Side-chain edits in a minibinder against a bacterial esterase

The binder covers a patch of helices and loops on a bacterial esterase, where aromatic and aliphatic side chains lie among arginines, aspartates and other polar groups. All structures and outcomes described here are computed predictions, with no affinity measurements behind them.

Target sequence: MPELRLIDSAALPYLLSVPDGTPPESGWPVLCFLHGYDEAAPMPIHKALTLHGPLNPGNPERVQETFIIVAPQMPVAGDRWYRFAGAVKEVVLSSVDSHHGDRHRLYLTGFSFGGNGVLDLALTQKDIWAALWPVDLTRVPVGDPERPVWISLGEVARRNTKGFVQALDLKAASDGLEADRIYLDEGQDHVGSARLAYRDARIYDWLLARRL

Starting minibinder, 68 residues: RDVELTPEQRRFLAELAESPELQRGAELAEMTARGELTDTSGLTADEHNAVEEVFNFITALEFQAHLQ

Structure prediction before any mutation:
């Protein structure tokens, strides 16, 4: 398992995971994770960014062996991810440039409050994200970013499944890797929804099939 | 420029005017805006849901205005 690196960048502090071995010829795919409300500073950053996302140690080993993973920490509890769109982009692109990332395979995911952030950021940055993966987000987006979406509906988000389907123009679940995906989590509470979503190997195959 | 409310946003305002739970959520959301609510672990499940709904409503309006 690649060692997690703390980068105390001027834009935002973040944890970075870079796969071991030789990158694909086009570069490593990149997964950016936006955390939930409770994981902002002053929660210790290694705890905050490994609780409810792709860096959780319970996830499949392939996650850290396949993706450059970038997880910034919000400096103030209750601030909004959309206000950090520029900082998030800077952190992601810096990681691409420093570690042989693939600019055509940048993916954005987030849990709860961070899932709201995924869709908000994508509305202002339509040209950089190859796919979007909000997980048990708490608010229907104000517009459709018009990018491929895998939406993981857990305890909170499934309360408004119709709202998400309408806002994102989602189709019913399909068998193909090419379609938007609606994932219904029927087994767990809000936090358990993140655990189930980020350990599901199917999403990572779906992401890898998306590129700009 | 003014942001026009959706039918769902108008309904939420009507519910807020009549619901003690949502009014409590609005008080907590105002504390968040003032930087006074930095830890939600002490909230009941109903309080957590109410503050989340009001905070999300306010944030959506702010973001819609930001996009214009």
């Amino acid at each position: 398992m690649p060692e997690l690196r703390l980068i105390d960048s001027a834009a935002l502090p973040y944890l970075l995971s870079v796969p071991d071995g030789t990158p694909p010829e086009s570069g490593w795919p990149v997964l950016c994770f936006l955390h939930g409300y409770d994981e902002a500073a002053p929660m210790p950053i290694h705890k905050a960014l490994t609780l409810h996302g792709p860096l959780n140690p319970g996830n499949p080993e392939r996650v850290q062996e396949t993706f450059i993973i970038v997880a910034p920490q919000m400096p103030v509890a209750g601030d909004r991810w959309y206000r950090f769109a520029g900082a998030v982009k800077e952190v992601v692109l810096s990681s691409v440039d420093s570690h042989h990332g693939d600019r055509h395979r940048l993916y954005l995911t987030g849990f709860s409050f961070g899932g709201n952030g995924v869709l908000d950021l994508a509305l202002t940055q339509k040209d950089i994200w190859a796919a979007l993966w909000p997980v048990d987000l708490t608010r229907v987006p104000v517009g459709d970013p018009e990018r491929p979406v895998w939406i993981s509906l857990g305890e909170v988000a499934r309360r408004n499944t119709k709202g998400f389907v309408q806002a994102l123009d989602l189709k019913a679940a399909s068998d193909g890797l090419e379609a938007d995906r609606i994932y219904l989590d029927e087994g767990q509470d809000h936090v358990g929804s993140a655990r189930l979503a980020y350990r599901d190997a199917r999403i990572y195959d779906w992401l890898l099939a998306r590129r700009l | 420029r003014d942001v026009e409310l959706t039918p769902e946003q108008r309904r939420f305002l009507a519910e807020l005017a009549e619901s003690p739970e949502l009014q409590r959520g609005a008080e907590l959301a105002e504390m968040t805006a003032r930087g006074e609510l930095t830890d939600t672990s002490g909230l009941t499940a109903d309080e957590h849901n109410a503050v989340e709904e009001v905070f999300n409503f306010i944030t959506a309006l702010e973001f819609q205005a930001h996009l214009q």

The starting design meets the target mainly through its third helix. Along it, F55 lies against target G78 and F113, N56 hydrogen-bonds to target T138, E62 pairs with target R80, and F63 sits by target Y82, L123 and V142. In a binder loop, T40 reaches target Y37 and D38. Each design makes one edit to the reference, the best design up to that point, and is compared with it.

N56L, in helix 3, gives a large predicted loss of binding. The asparagine hydrogen-bonds to the side chain and backbone of target T138 and rests against target R139, whereas the leucine design cannot be placed reliably on the target. Leucine is similar in size but has no polar side-chain atoms, so the missing hydrogen bonds are the likely cause.

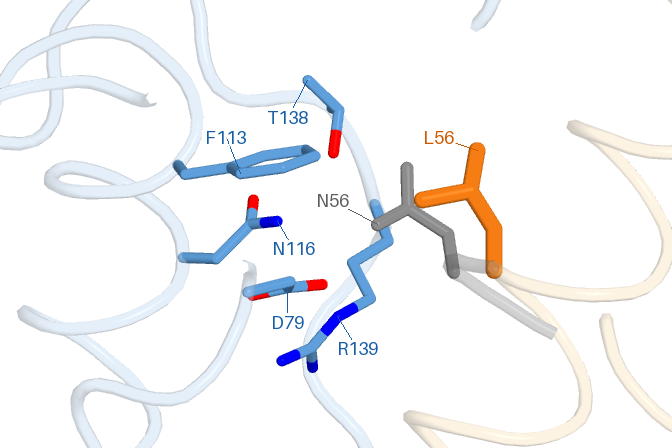
N56L with target D79, F113, N116, T138 and R139, showing the old side chain in gray, the new one in orange and target residues in blue. The close-ups each come from a single predicted structure, whose polar contacts are dashed; the text follows the consensus of the predictions, so the two can differ.

T32S, in helix 2, is predicted to boost binding. Threonine only grazes target Y37 and G78, while serine forms a hydrogen bond to Y37. Dropping the methyl group may free the hydroxyl to turn toward its partner. The gain comes even though binder D39 now lies near the like-charged target D38. This design becomes the reference.

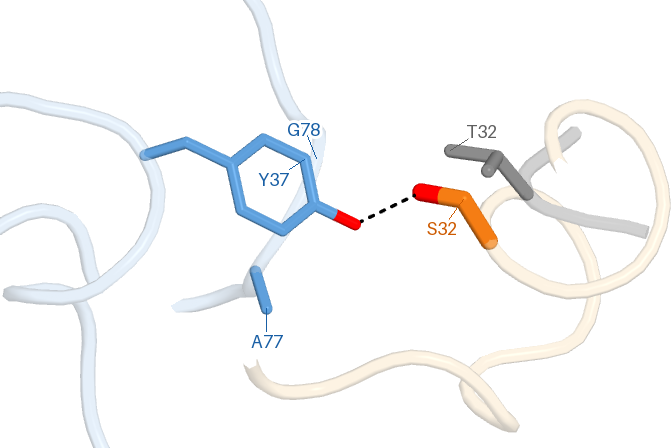
T32S beside target Y37, A77 and G78.

At the same position, S32V is predicted to diminish binding. Valine has no hydroxyl and keeps no lasting contact with the target. The backbone hydrogen bonds from binder L37 to target Y37 and from binder T40 to target D38 also disappear, which suggests that serine helps seat the nearby loop. S32 stays.

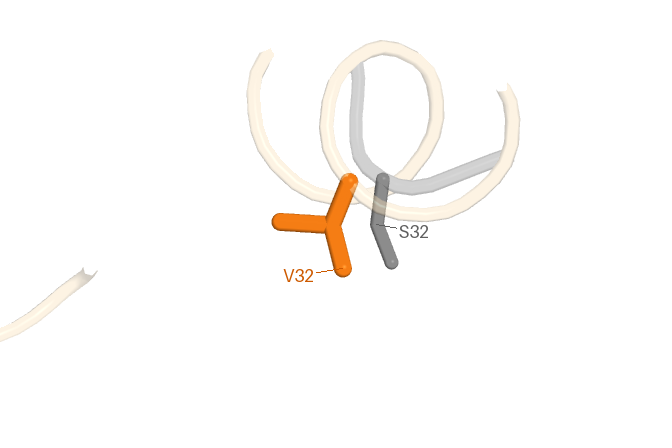
S32V, with the old binder overlaid on the new pose.

T59W, in helix 3, brings a predicted gain. Threonine hydrogen-bonds to target R80 and touches target Y82; tryptophan gives up that bond and spreads across target Y37, G78, R80 and F113. Binder E52 also reaches target F113 and binder A60 reaches target R139, while binder E62 loses a salt bridge to target R83. The broad indole ring plausibly buries enough surface to outweigh the polar losses, and W59 is carried forward with S32.

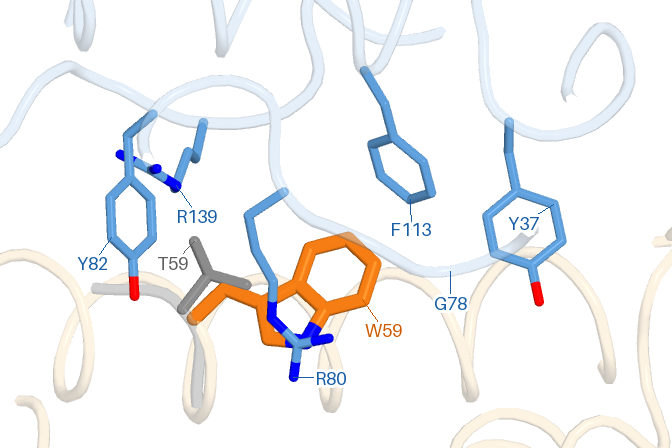
T59W among target Y37, G78, R80, Y82, F113 and R139.

A large predicted loss follows from F63K, one turn further along the helix. Phenylalanine nestles among target Y82, D120, L123, T124 and V142, and with lysine no dependable binding arrangement emerges. Despite the aspartate, much of this site is nonpolar, and burying a charge there is probably costly.

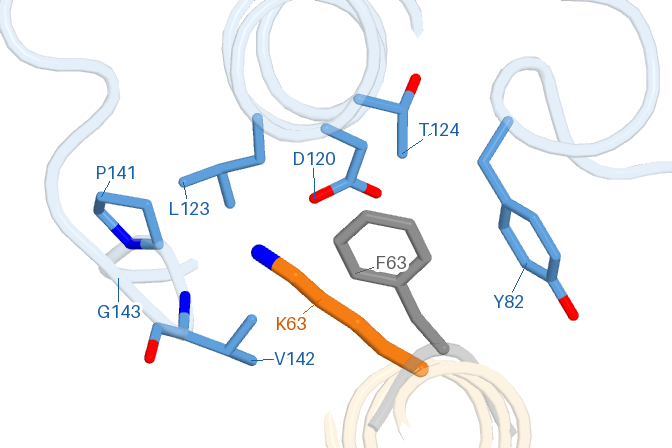
F63K overlaid on the earlier pose, with surrounding target residues including Y82, D120, L123, T124 and V142.

The loop edit T38Y is predicted to diminish binding sharply. Threonine rests on target A77, but tyrosine finds no stable partner and the binder shifts. Binder S32, L37 and T40 lose interactions with target Y37, and new contacts from binder T6 to target V142 and binder W59 to target D79 do not compensate. The ring may be too bulky for the place threonine occupies.

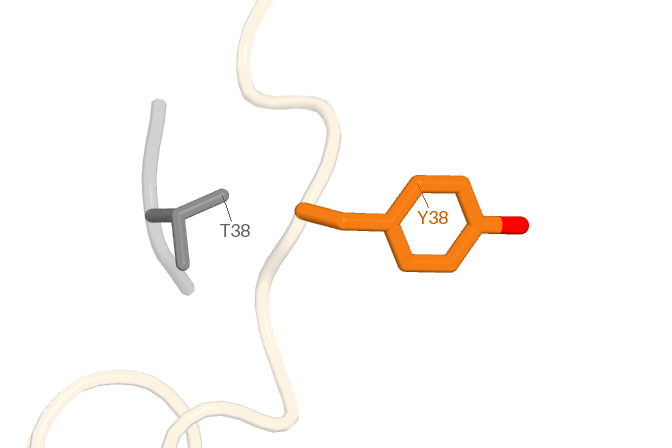
T38Y, with the old binder superimposed on the new pose.

With V51F, in helix 3, the result is a predicted gain. Valine makes no consistent contact, whereas phenylalanine extends to target Y37, and this pairing of aromatic rings may explain the benefit. Neighboring contacts rearrange too: binder F55 gains target G78 and R80, and binder N56 adds a hydrogen bond to target N116. In exchange, binder W59 leaves target Y37 and G78, and binder E52 leaves target T138. The reference now carries T32S+V51F+T59W.

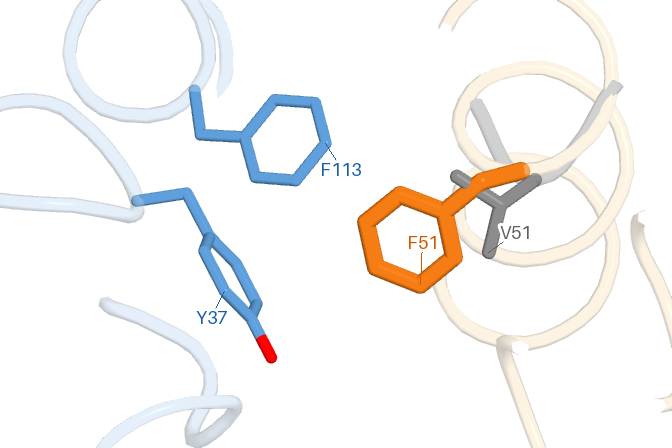
V51F next to target Y37 and F113.

F63R produces a large predicted loss. Arginine merely brushes target Y82 and V142 in the site that phenylalanine fills. The binder picks up contacts around target Y37 and D38, but helix 3 loses others, including the bond from N56 to target N116. As with lysine, a flexible charged chain seems a poor substitute for the ring.

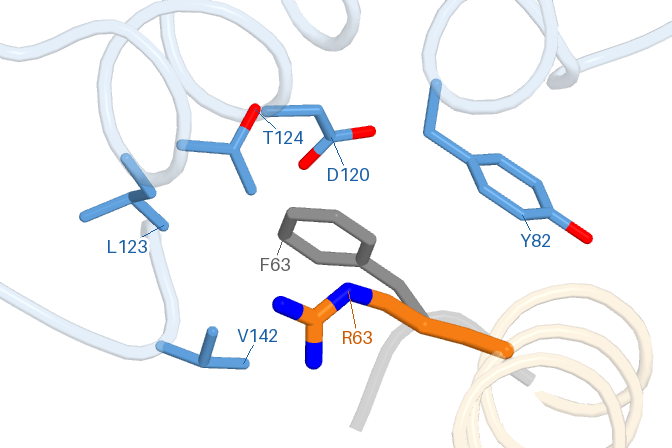
F63R with target Y82, D120, L123, T124 and V142.

D39R, in the binder loop, leaves predicted binding essentially unchanged. Aspartate sits close to the negative charge of target D38, and arginine lies against that residue instead. Relieving the repulsion might be expected to help, and the contacts do not explain why it does not. The reference keeps D39.

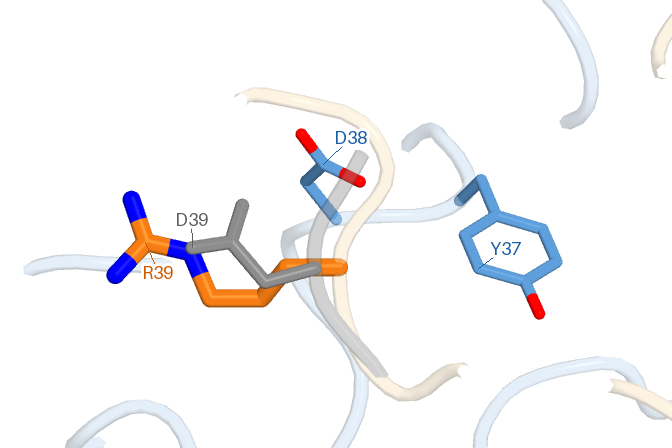
D39R near target Y37 and D38.

F63P is predicted to diminish binding greatly. Proline holds none of the ring's contacts, and the binder moves on the target. Binder F55 and W59 come away from target R80, and binder N56 loses its bond to target N116, although some contacts form elsewhere. Besides vacating the site, proline probably distorts helix 3, since it lacks the backbone NH that a helix uses for hydrogen bonding.

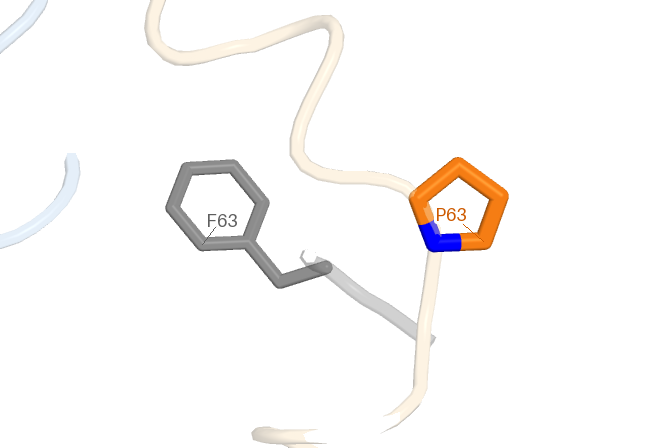
F63P, with the old binder laid over the new pose.

For E62M, in helix 3, the predicted loss is large. Glutamate forms salt bridges with target R80 and R83, while methionine only skims target Y82 and R83. Binder F55 also loses target R80, and binder N56 its bond to target N116. The arginines appear to call for a negative charge, which methionine cannot supply.

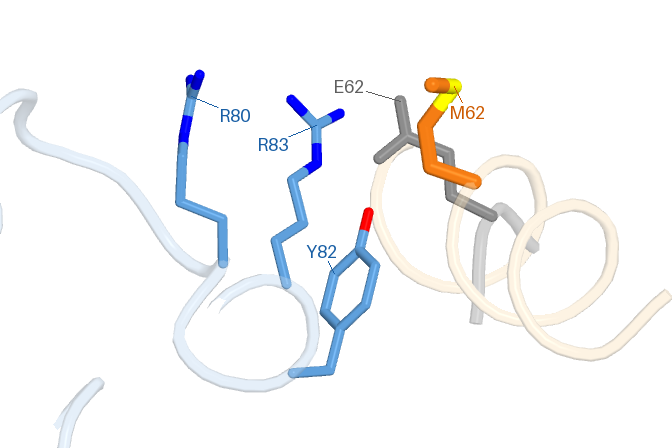
E62M with target R80, Y82 and R83.

N56H gives a predicted loss. Histidine keeps a hydrogen bond to target T138 and contact with target R139, but lacks asparagine's bonds to target N116 and the T138 backbone. Retaining part of this network may be why the penalty is milder than with leucine, though the two edits are made on different references.

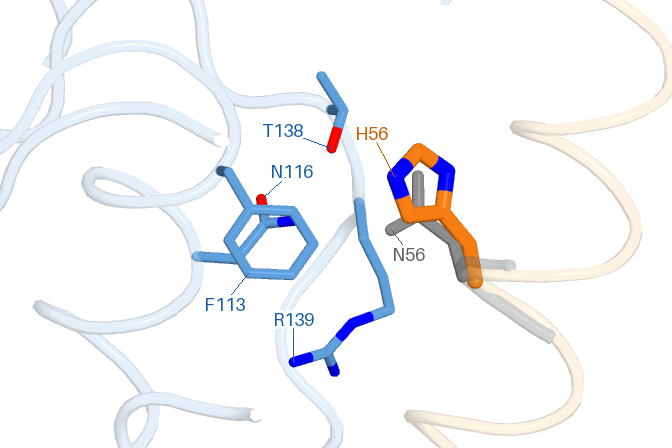
N56H among target F113, N116, T138 and R139.

T38V, back in the loop, is predicted to diminish binding severely. The reference threonine contacts target A77, while the valine design has no reliable placement. Valine nearly matches threonine in shape, so bulk alone cannot account for both this result and the tyrosine one. The threonine hydroxyl may support the loop's conformation, but the target contacts do not establish that.

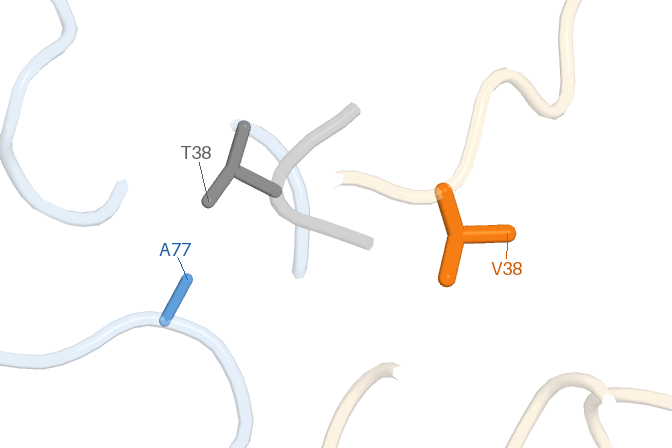
T38V overlaid on the earlier pose, beside target A77.

F63A carries a predicted loss. Alanine retains target V142 but no longer reaches target Y82, D120, L123 or T124, and binder E62 gains contact with Y82. The loss is smaller than with lysine, arginine or proline, perhaps because alanine underfills the site without adding charge or straining the helix.

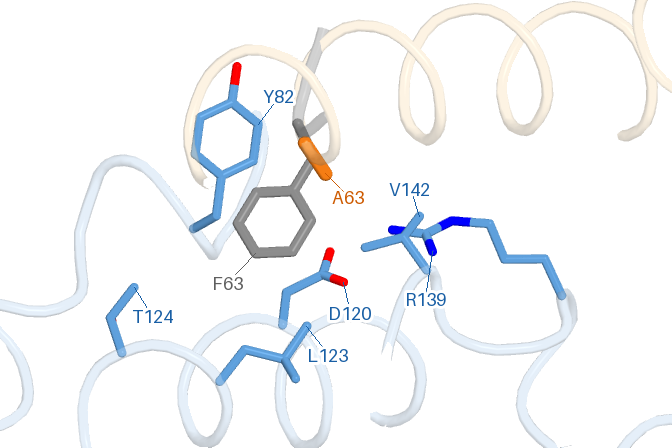
F63A with target Y82, D120, L123, T124, R139 and V142.

Predicted binding holds about level with I58Q, in helix 3. Isoleucine and glutamine both make only glancing contact with target R80, so side-chain polarity seems to matter little at this edge of the interface. The edit is not carried forward.

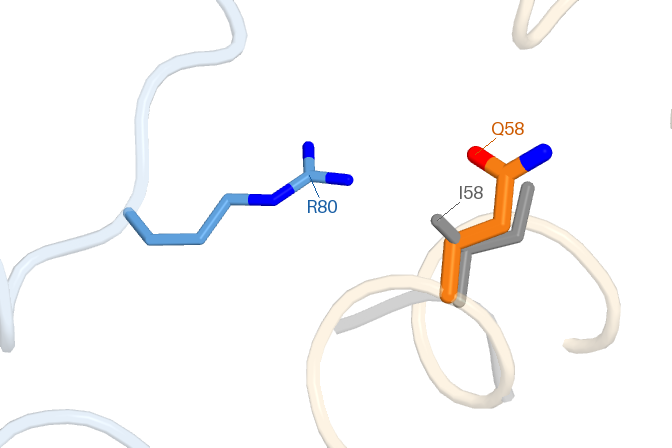
I58Q beside target R80.

E62W leads to a large predicted loss. Tryptophan leans on target Y82 but forfeits the salt bridges to target R80 and R83. Binder F55 also loses target Y37, and binder W59 loses target F113. As with methionine, nonpolar surface apparently cannot replace the charge pairing.

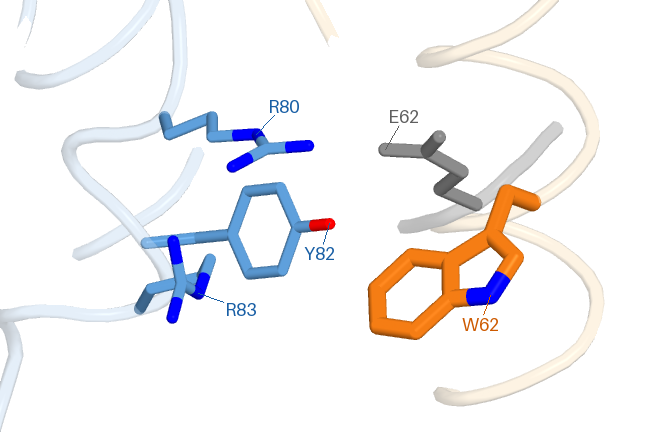
E62W alongside target R80, Y82 and R83.

E62D makes no appreciable difference to predicted binding. The shorter aspartate keeps the salt bridge to target R80 and gives up the one to target R83. Taken with methionine and tryptophan, this suggests that an acid paired with R80 is what matters most here. The reference retains E62.

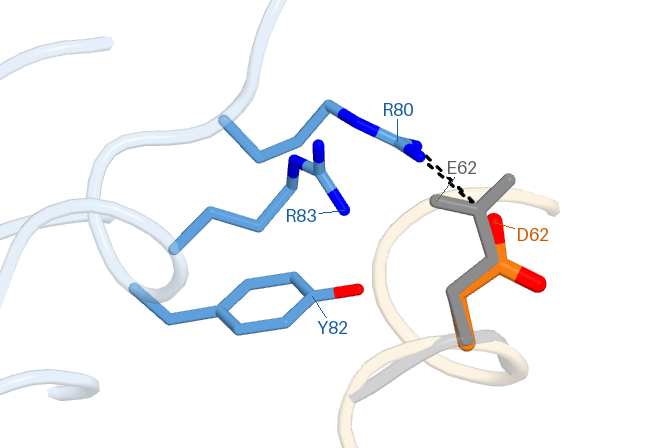
E62D shown with target R80, Y82 and R83.

A60Y, in helix 3, is predicted to diminish binding substantially. Alanine lightly touches target R139 and V142, and tyrosine presses more fully on V142. However, binder N56 loses its bond to target N116, and binder W59 trades target F113 and N116 for D120. The large ring probably pushes its neighbors out of more favorable positions.

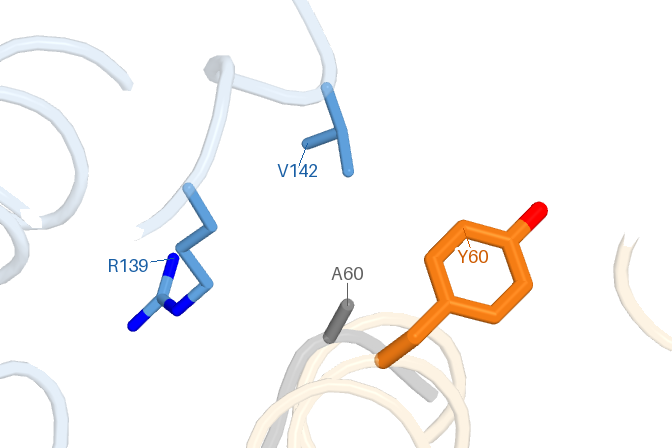
A60Y next to target R139 and V142.

The best design overall is T32S+V51F+T59W, which shows a large predicted gain over the starting design and has a confidently modelled interface.

Its sequence: RDVELTPEQRRFLAELAESPELQRGAELAEMSARGELTDTSGLTADEHNAFEEVFNFIWALEFQAHLQ

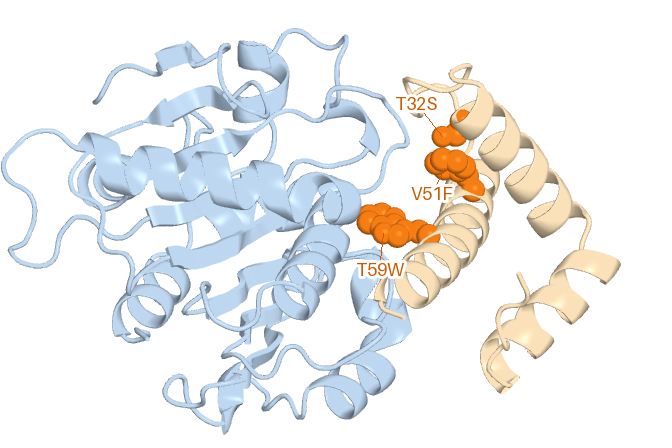
The whole T32S+V51F+T59W complex, with the target in pale blue, the binder in pale orange and the edited side chains as orange spheres.

Against this target, the predictions favor a helix that combines aromatic side chains with well-placed polar ones. Binder F51, F55 and W59 together cover target Y37, G78, R80 and F113, while binder F63 fills the site around target Y82, L123 and V142. Binder position 56 does best with asparagine, whose amide bonds to target N116 and T138, and position 62 with an acid, glutamate or aspartate, facing target R80. Away from this helix, the favored binder residues are serine at 32, bonded to target Y37, and threonine at 38, against target A77. Binder positions 39 and 58 each tolerate the one edit tried. The predictions argue against a positive charge, proline or a small side chain at 63, nonpolar replacements at 32, 56 or 62, valine or tyrosine at 38, and a bulky ring at 60.